Biochemist: The target is the quinol monooxygenase YgiN from Rhizobium: MLIAIVDFIVAPESRDAVVARLLQDSKAIRAMEGNLAFSPYVDPVDEKAVRVWHEWRDVEHFRAYTASEIFKQLGLVLRPLMKAPPVSRRMMSEVLETVA

The starting binder is a nanobody: EVQLLESGGGEVQPGGSLRLSCAASGFTLSDYDMHWYRQAPGKQREWVSTIYYDGSIMYAESVKGRFTISRDNAKNTLYLQMSSLRAEDTAVYYCARSDDWLNLGDVWGQGTLVTVKP

Predicted starting complex, target first:
Amino acid sequence: MLIAIVDFIVAPESRDAVVARLLQDSKAIRAMEGNLAFSPYVDPVDEKAVRVWHEWRDVEHFRAYTASEIFKQLGLVLRPLMKAPPVSRRMMSEVLETVA
Amino acid sequence: EVQLLESGGGEVQPGGSLRLSCAASGFTLSDYDMHWYRQAPGKQREWVSTIYYDGSIMYAESVKGRFTISRDNAKNTLYLQMSSLRAEDTAVYYCARSDDWLNLGDVWGQGTLVTVKP
């Protein structure tokens, strides 16, 4: 499966709105074919930092997401609020085990 | 086939100006987000500026007010106008293309050296 980790910086006063928009879109993104996870996170110390964790069955489903209207519109809303371009790390991975 | 080629680097005195060019081939530059990065010897690569496909622009705080990113769609060329140059601006400057707003560089140039004399 593919894991993507997105890190970016916003003004502290914008972070709640950014998280709210990510949560708004997360329902539709999780419903997309091949999505396994999509979750925003904030840094408990750095009030500017936002992280998005998302997982996809394979590269093809991930590329369908980045080609989607949802992804494009999310970019149009979030990019003006960012202090620098986001950093996205994209990894092919395999779950070794799940311990509950 | 897809290539970026930087030019315009050189030696300059403190306070001087220089214009870097990045010629794109194999794709239409205005369809992509375009970036300038720089790397000083022994340091990590540092983001400098971005022009998004919709024309919106961002600058790193260290260069804001001194550097200007622009593009000429007819020439398929990205520019970085640098002014009020300082010794700390000495670096190899790279242009990069990204194919989505989350990818900071799927195509990179070879870089052009800018040296600001002490």

What does the site look like?

Structural biologist: All structures and binding outcomes here are computed, not measured. Numbering is sequential along each chain, without an antibody scheme.

In the binder's CDR3, W101 lies against target F71, L74, G75, R79, M82 and P86, and hydrogen-bonds to the F71 backbone. Binder L102 touches target V6, F71 and P86, while binder L104 covers target P85, P86 and V87. Binder D100 rests on target F71 and forms a salt bridge with target R90.

The target's helical R79 meets binder Y52 and pairs with binder D33 and D54. The target loop from K83 to P85 supports binder W47 and M58.

Biochemist: Is there any binding penalty from D100Q with L102S?

Structural biologist: Yes, a penalty is predicted, so the starting design remains the incumbent. The variant cannot be placed confidently on the target. Glutamine lacks the charge that pairs with target R90, and serine lacks the hydrocarbon bulk that covers target V6, F71 and P86. Either loss could be responsible.

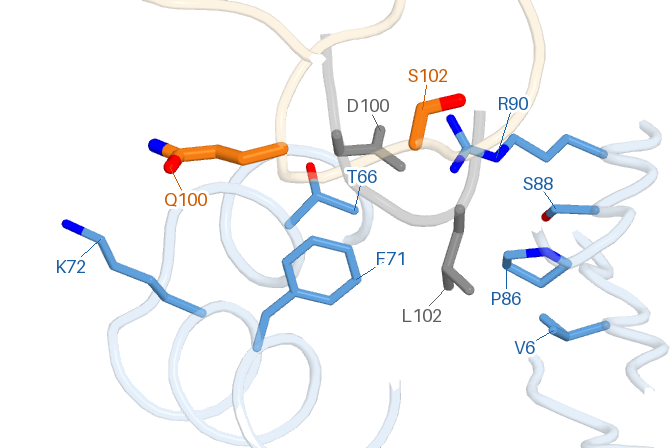
L102S and D100Q are laid onto the earlier pose, with old side chains gray, new ones orange and target residues, including V6, F71 and R90, blue. Only one of the repeated predictions is pictured each time, with dashes for its possible hydrogen bonds; some don't hold up in repeat predictions, and the text doesn't count them.

Biochemist: Does M58Y with N103E reduce affinity?

Structural biologist: Yes, predicted affinity decreases, and the incumbent stays. Binder M58, in CDR2, leans on target K83 and A84, while binder N103, in CDR3, only grazes target R90. No reliable pose emerges for the variant. A rigid ring may suit that loop less than flexible methionine, or the added charge may be poorly accommodated.

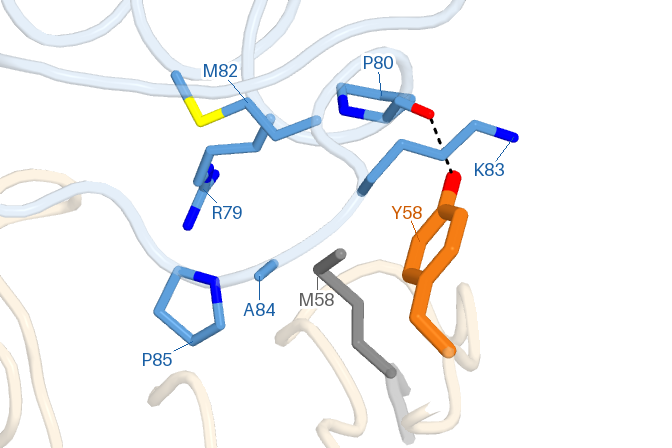
M58Y is shown near target M82, K83, A84 and P85.

Biochemist: What is the net effect of L104V with G105I?

Structural biologist: A net gain in predicted binding, making this the new incumbent. Within CDR3, the shorter valine leaves target P85, P86 and V87 for R90. Binder N103 now settles against the target prolines, and binder L102 gives up target P86 while gaining a backbone hydrogen bond to target S88.

Binder position 105 makes no lasting contact before or after, though replacing glycine could stiffen the loop. CDR3 seems to sit better, but neither replacement can take the credit alone.

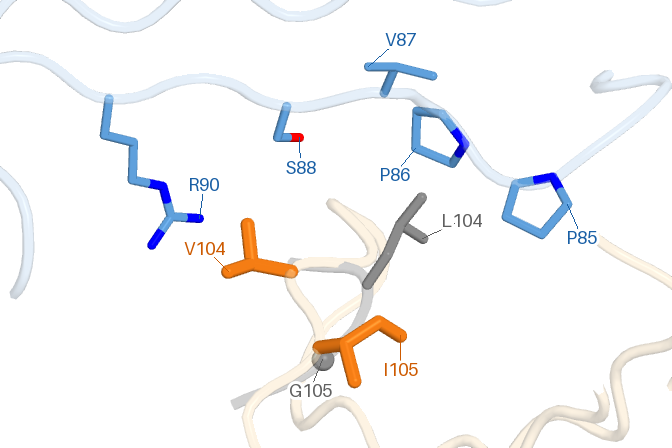
L104V and G105I are shown with target P85, P86, V87, S88 and R90.

Biochemist: What happens to binding with D54F and N103L?

Structural biologist: It gets far weaker in the prediction, and both are discarded. Phenylalanine cannot keep the salt bridge from binder D54, in CDR2, to target R79. Leucine changes the shape and polarity of the side chain lying on target P85 and P86. The lost charge is a plausible cause, but the variant's pose is too uncertain to interpret.

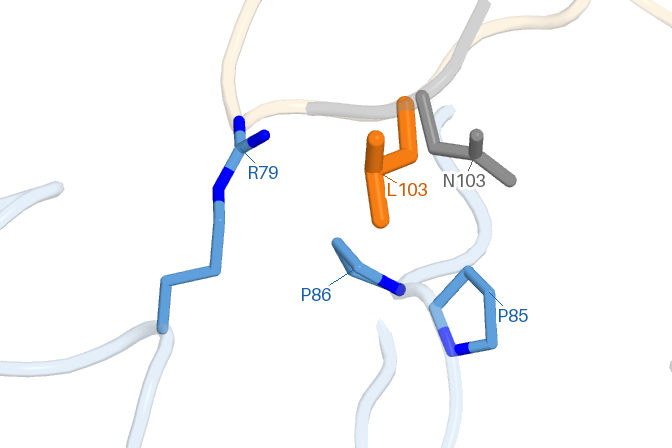
N103L is shown with target R79, P85 and P86.

Biochemist: Is Y52L a favourable replacement?

Structural biologist: No, it is predicted to be unfavourable, so this CDR2 tyrosine stays. Leucine still touches target R79, binder D33 gains packing there, and binder L102 reaches target F62. However, binder D54 loses its salt bridge to target R79. The flat aromatic ring may hold the arginine in position for that pairing better than leucine can.

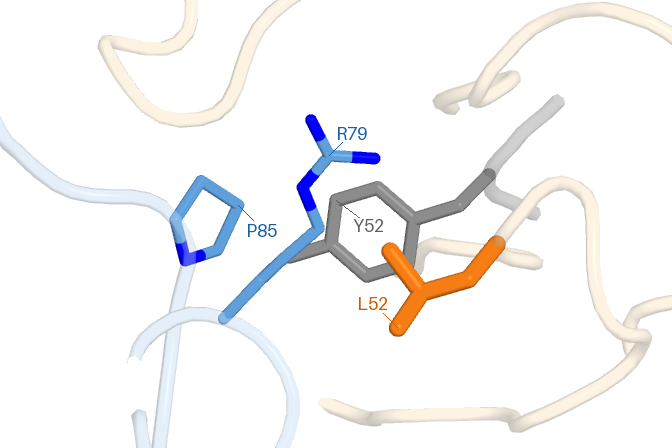
Y52L is shown with target R79 and P85.

Biochemist: Does D99E with N103A weaken or strengthen the association?

Structural biologist: It greatly strengthens the modelled association, and this variant becomes the incumbent. Neither acid at binder position 99 holds a steady target contact, and alanine merely brushes target P85 and P86, where asparagine sits more closely. Away from these CDR3 replacements, binder S56 gains a hydrogen bond to target R79.

A smaller side chain may let the binder settle without burying a polar amide. Still, the contacts hardly explain so large a gain, and the replacements' effects cannot be separated.

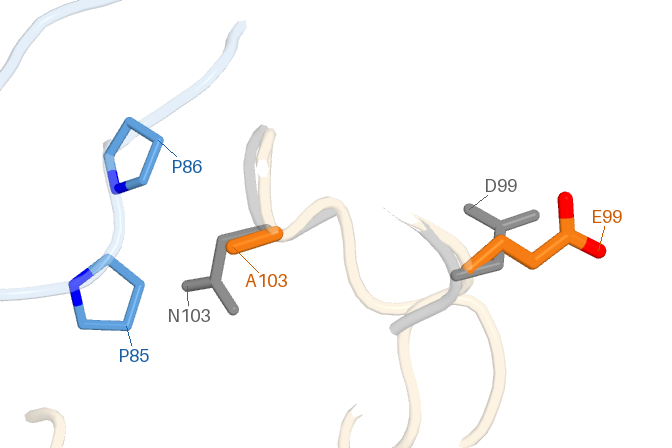
N103A and D99E are shown with target P85 and P86.

Biochemist: Any binding penalty from D100Y?

Structural biologist: Yes, a large predicted one, so aspartate is kept. In the incumbent, binder D100 rests against target F71, whereas the tyrosine variant has no dependable placement. An aromatic neighbour does not guarantee stacking: the ring may be too bulky, or the loop may depend on the acid.

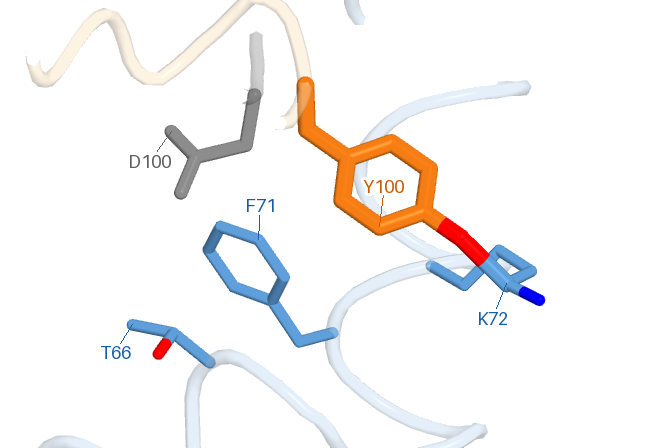
D100Y is shown with target T66, F71 and K72.

Biochemist: Does Y53D reduce affinity?

Structural biologist: No, predicted affinity increases, and Y53D joins the incumbent. This CDR2 tyrosine only skims target R79, and aspartate makes no persistent contact. Extra negative charge near the arginine might help at a distance, but direct contacts do not account for the gain.

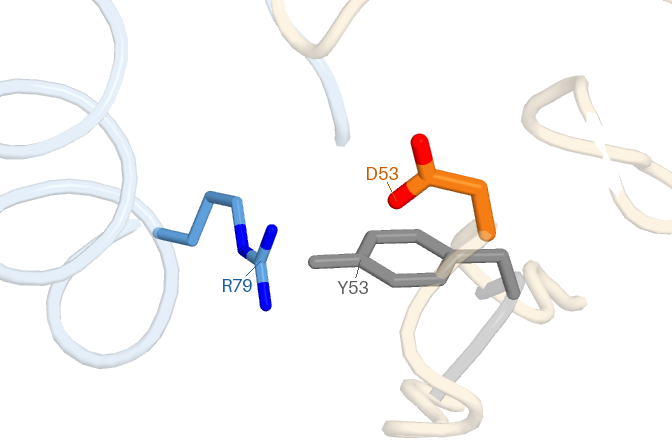
Y53D is shown with target R79.

Biochemist: What is the net effect of A103G with V104I?

Structural biologist: A net loss in computed binding, so neither is carried forward. Glycine gives up alanine's light touch on target P85 and P86. Isoleucine keeps valine's contact with target R90 and adds target S88, while binder S56 loses its hydrogen bond to target R79. Greater flexibility, greater bulk or both may shift the binder.

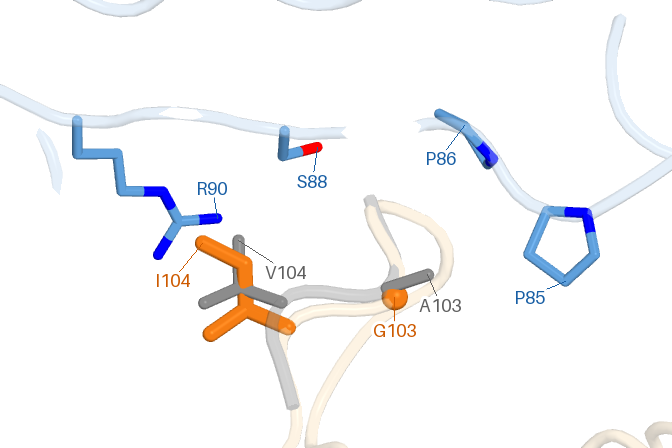
V104I and A103G are shown with target P85, P86, S88 and R90.

Biochemist: What happens if we go with S98A?

Structural biologist: Predicted binding gets weaker, and serine stays. Neither residue at this CDR3 position steadily touches the target. Yet binder W101 loses contact with target R79 and P86, even as binder H35 picks up target P85. The serine hydroxyl may support the loop shape that presents the tryptophan.

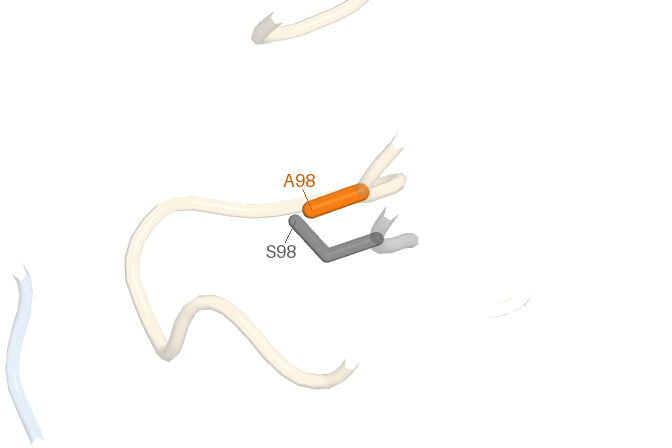
S98A is shown with no target residue close enough to be drawn.

Biochemist: Is D100S with W101V favourable?

Structural biologist: No, it is predicted to be highly unfavourable, and the incumbent stands. Binder D100 touches target F71, and binder W101 spans its original patch plus target L78. The variant finds no convincing pose. Valine can neither cover that surface nor offer a side-chain hydrogen bond to the target F71 backbone, though losing the aspartate may also contribute.

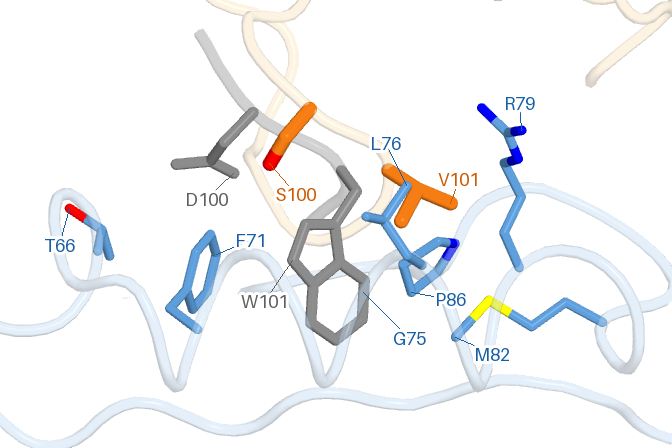
W101V and D100S are shown near target F71, G75, R79, M82 and P86.

Biochemist: Does S56Y with W101Q weaken or strengthen the association?

Structural biologist: It weakens the computed association, so both are dropped. Glutamine hydrogen-bonds to the backbone of target K72 and L76, but retains only target G75 from the tryptophan's broad packing. In CDR2, tyrosine leans on target R79 in place of serine's hydrogen bond. Binder M58 gains target P85, while binder L102 loses its bond to target S88. The new polar contacts probably cannot repay the lost hydrophobic cover, although S56Y may share the blame.

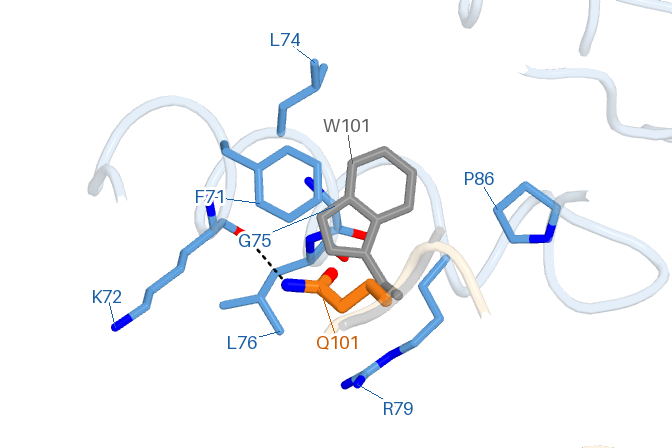
W101Q is shown near target F71, K72, G75 and L76.

Biochemist: Any binding penalty from V104I alone?

Structural biologist: Yes, the prediction shows a penalty, and valine stays. Isoleucine again touches target S88 as well as R90, but binder W101 comes away from target P86. The extra carbon may nudge the loop, gaining a local contact at the expense of the fit nearby.

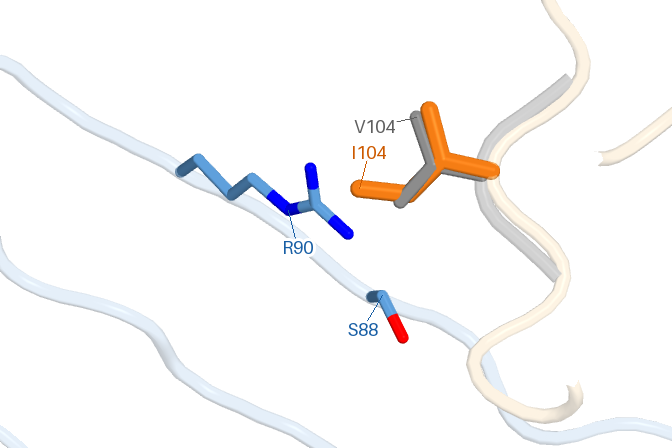
V104I is shown with target S88 and R90.

Biochemist: Does A103G alone reduce affinity?

Structural biologist: Yes, computed affinity decreases, so alanine is retained. Its glancing contact with target P85 and P86 disappears, with no other contact changing. The methyl group may matter for that touch or for restraining the backbone. Each half of the earlier pair is therefore unfavourable by itself in the predictions.

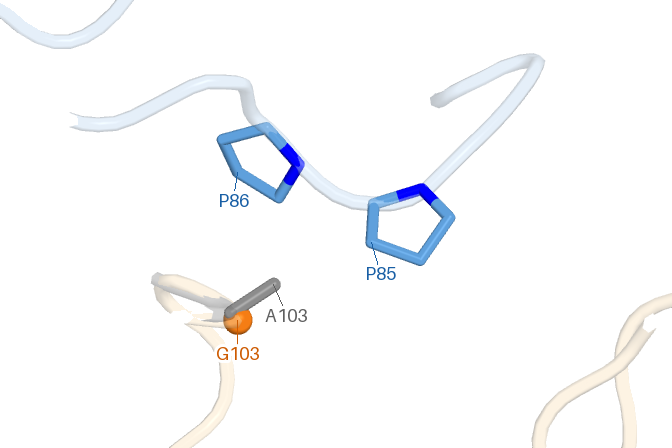
A103G is shown with target P85 and P86.

Biochemist: What is the net effect of S56D with L102M?

Structural biologist: A net loss in predicted binding, leaving the incumbent unchanged. Aspartate turns serine's hydrogen bond with target R79 into a salt bridge. Methionine keeps the contact with target F71 and the backbone bond to target S88, but loses target V6. Branched leucine may fit better, or another acid may crowd an already acidic CDR2.

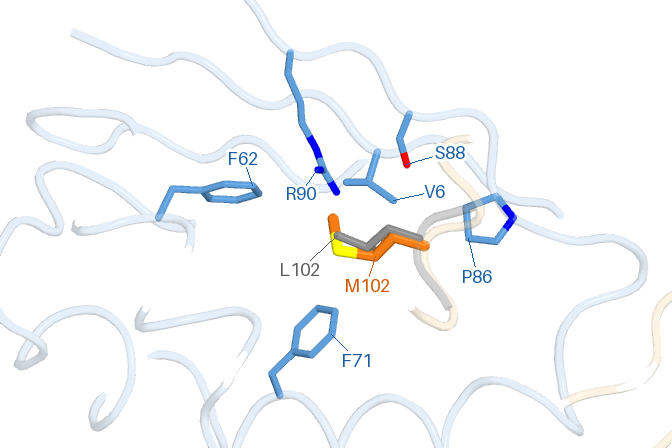
L102M is shown near target V6, F62, F71 and S88.

Biochemist: What happens to binding with V104S?

Structural biologist: It is predicted to get far weaker, so valine remains. Serine does not maintain valine's contact with target R90. The backbone hydrogen bond of binder L102 moves from target S88 to R90, and that leucine regains target P86, while binder W101 loses target L78. Valine's nonpolar bulk may keep CDR3 aligned along the target strand.

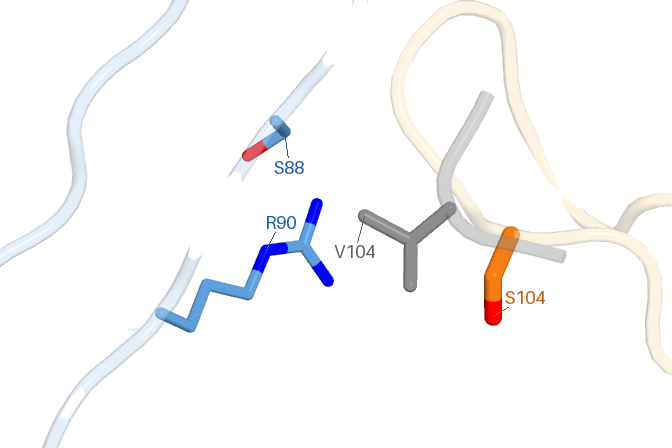
V104S is shown with target S88 and R90.

Biochemist: Which design is best overall?

Structural biologist: The incumbent carrying Y53D, D99E, N103A, L104V and G105I. It is predicted to bind far better than the start, with a confidently modelled interface. Its sequence is: EVQLLESGGGEVQPGGSLRLSCAASGFTLSDYDMHWYRQAPGKQREWVSTIYDDGSIMYAESVKGRFTISRDNAKNTLYLQMSSLRAEDTAVYYCARSEDWLAVIDVWGQGTLVTVKP

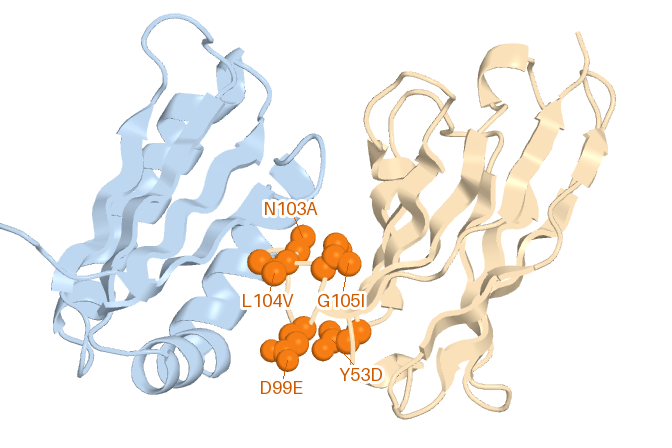
The whole final complex is shown with the target pale blue, the binder pale orange and side chains that differ from the start as orange spheres.

Biochemist: What does this target want from a binder?

Structural biologist: The predictions favour a hydrophobic CDR3 centre. Binder W101 supplies a large ring and a hydrogen-bond donor against the target helix bearing F71. Binder L102 supplies a branched side chain against target V6 and F71, plus a backbone bond to target S88. The evidence for both comes from contacts and paired replacements.

Single replacements support aspartate over tyrosine at binder position 100, serine at 98, alanine at 103 and valine at 104, where isoleucine seems too large and serine too small or polar. Around target R79, the favoured arrangement is the binder's aromatic Y52, acidic D54 and hydrogen-bonding S56, with D53 nearby. Binder W47 and M58 give nonpolar cover to the loop around target A84. Binder E99 and I105 are retained, though their individual value is unknown.

The predictions argue against shrinking the tryptophan, removing the acid at binder position 54, putting a bulky ring at 100 or loosening the loop with glycine at 103. They also disfavour adding a local contact when it disturbs how the rest of CDR3 sits.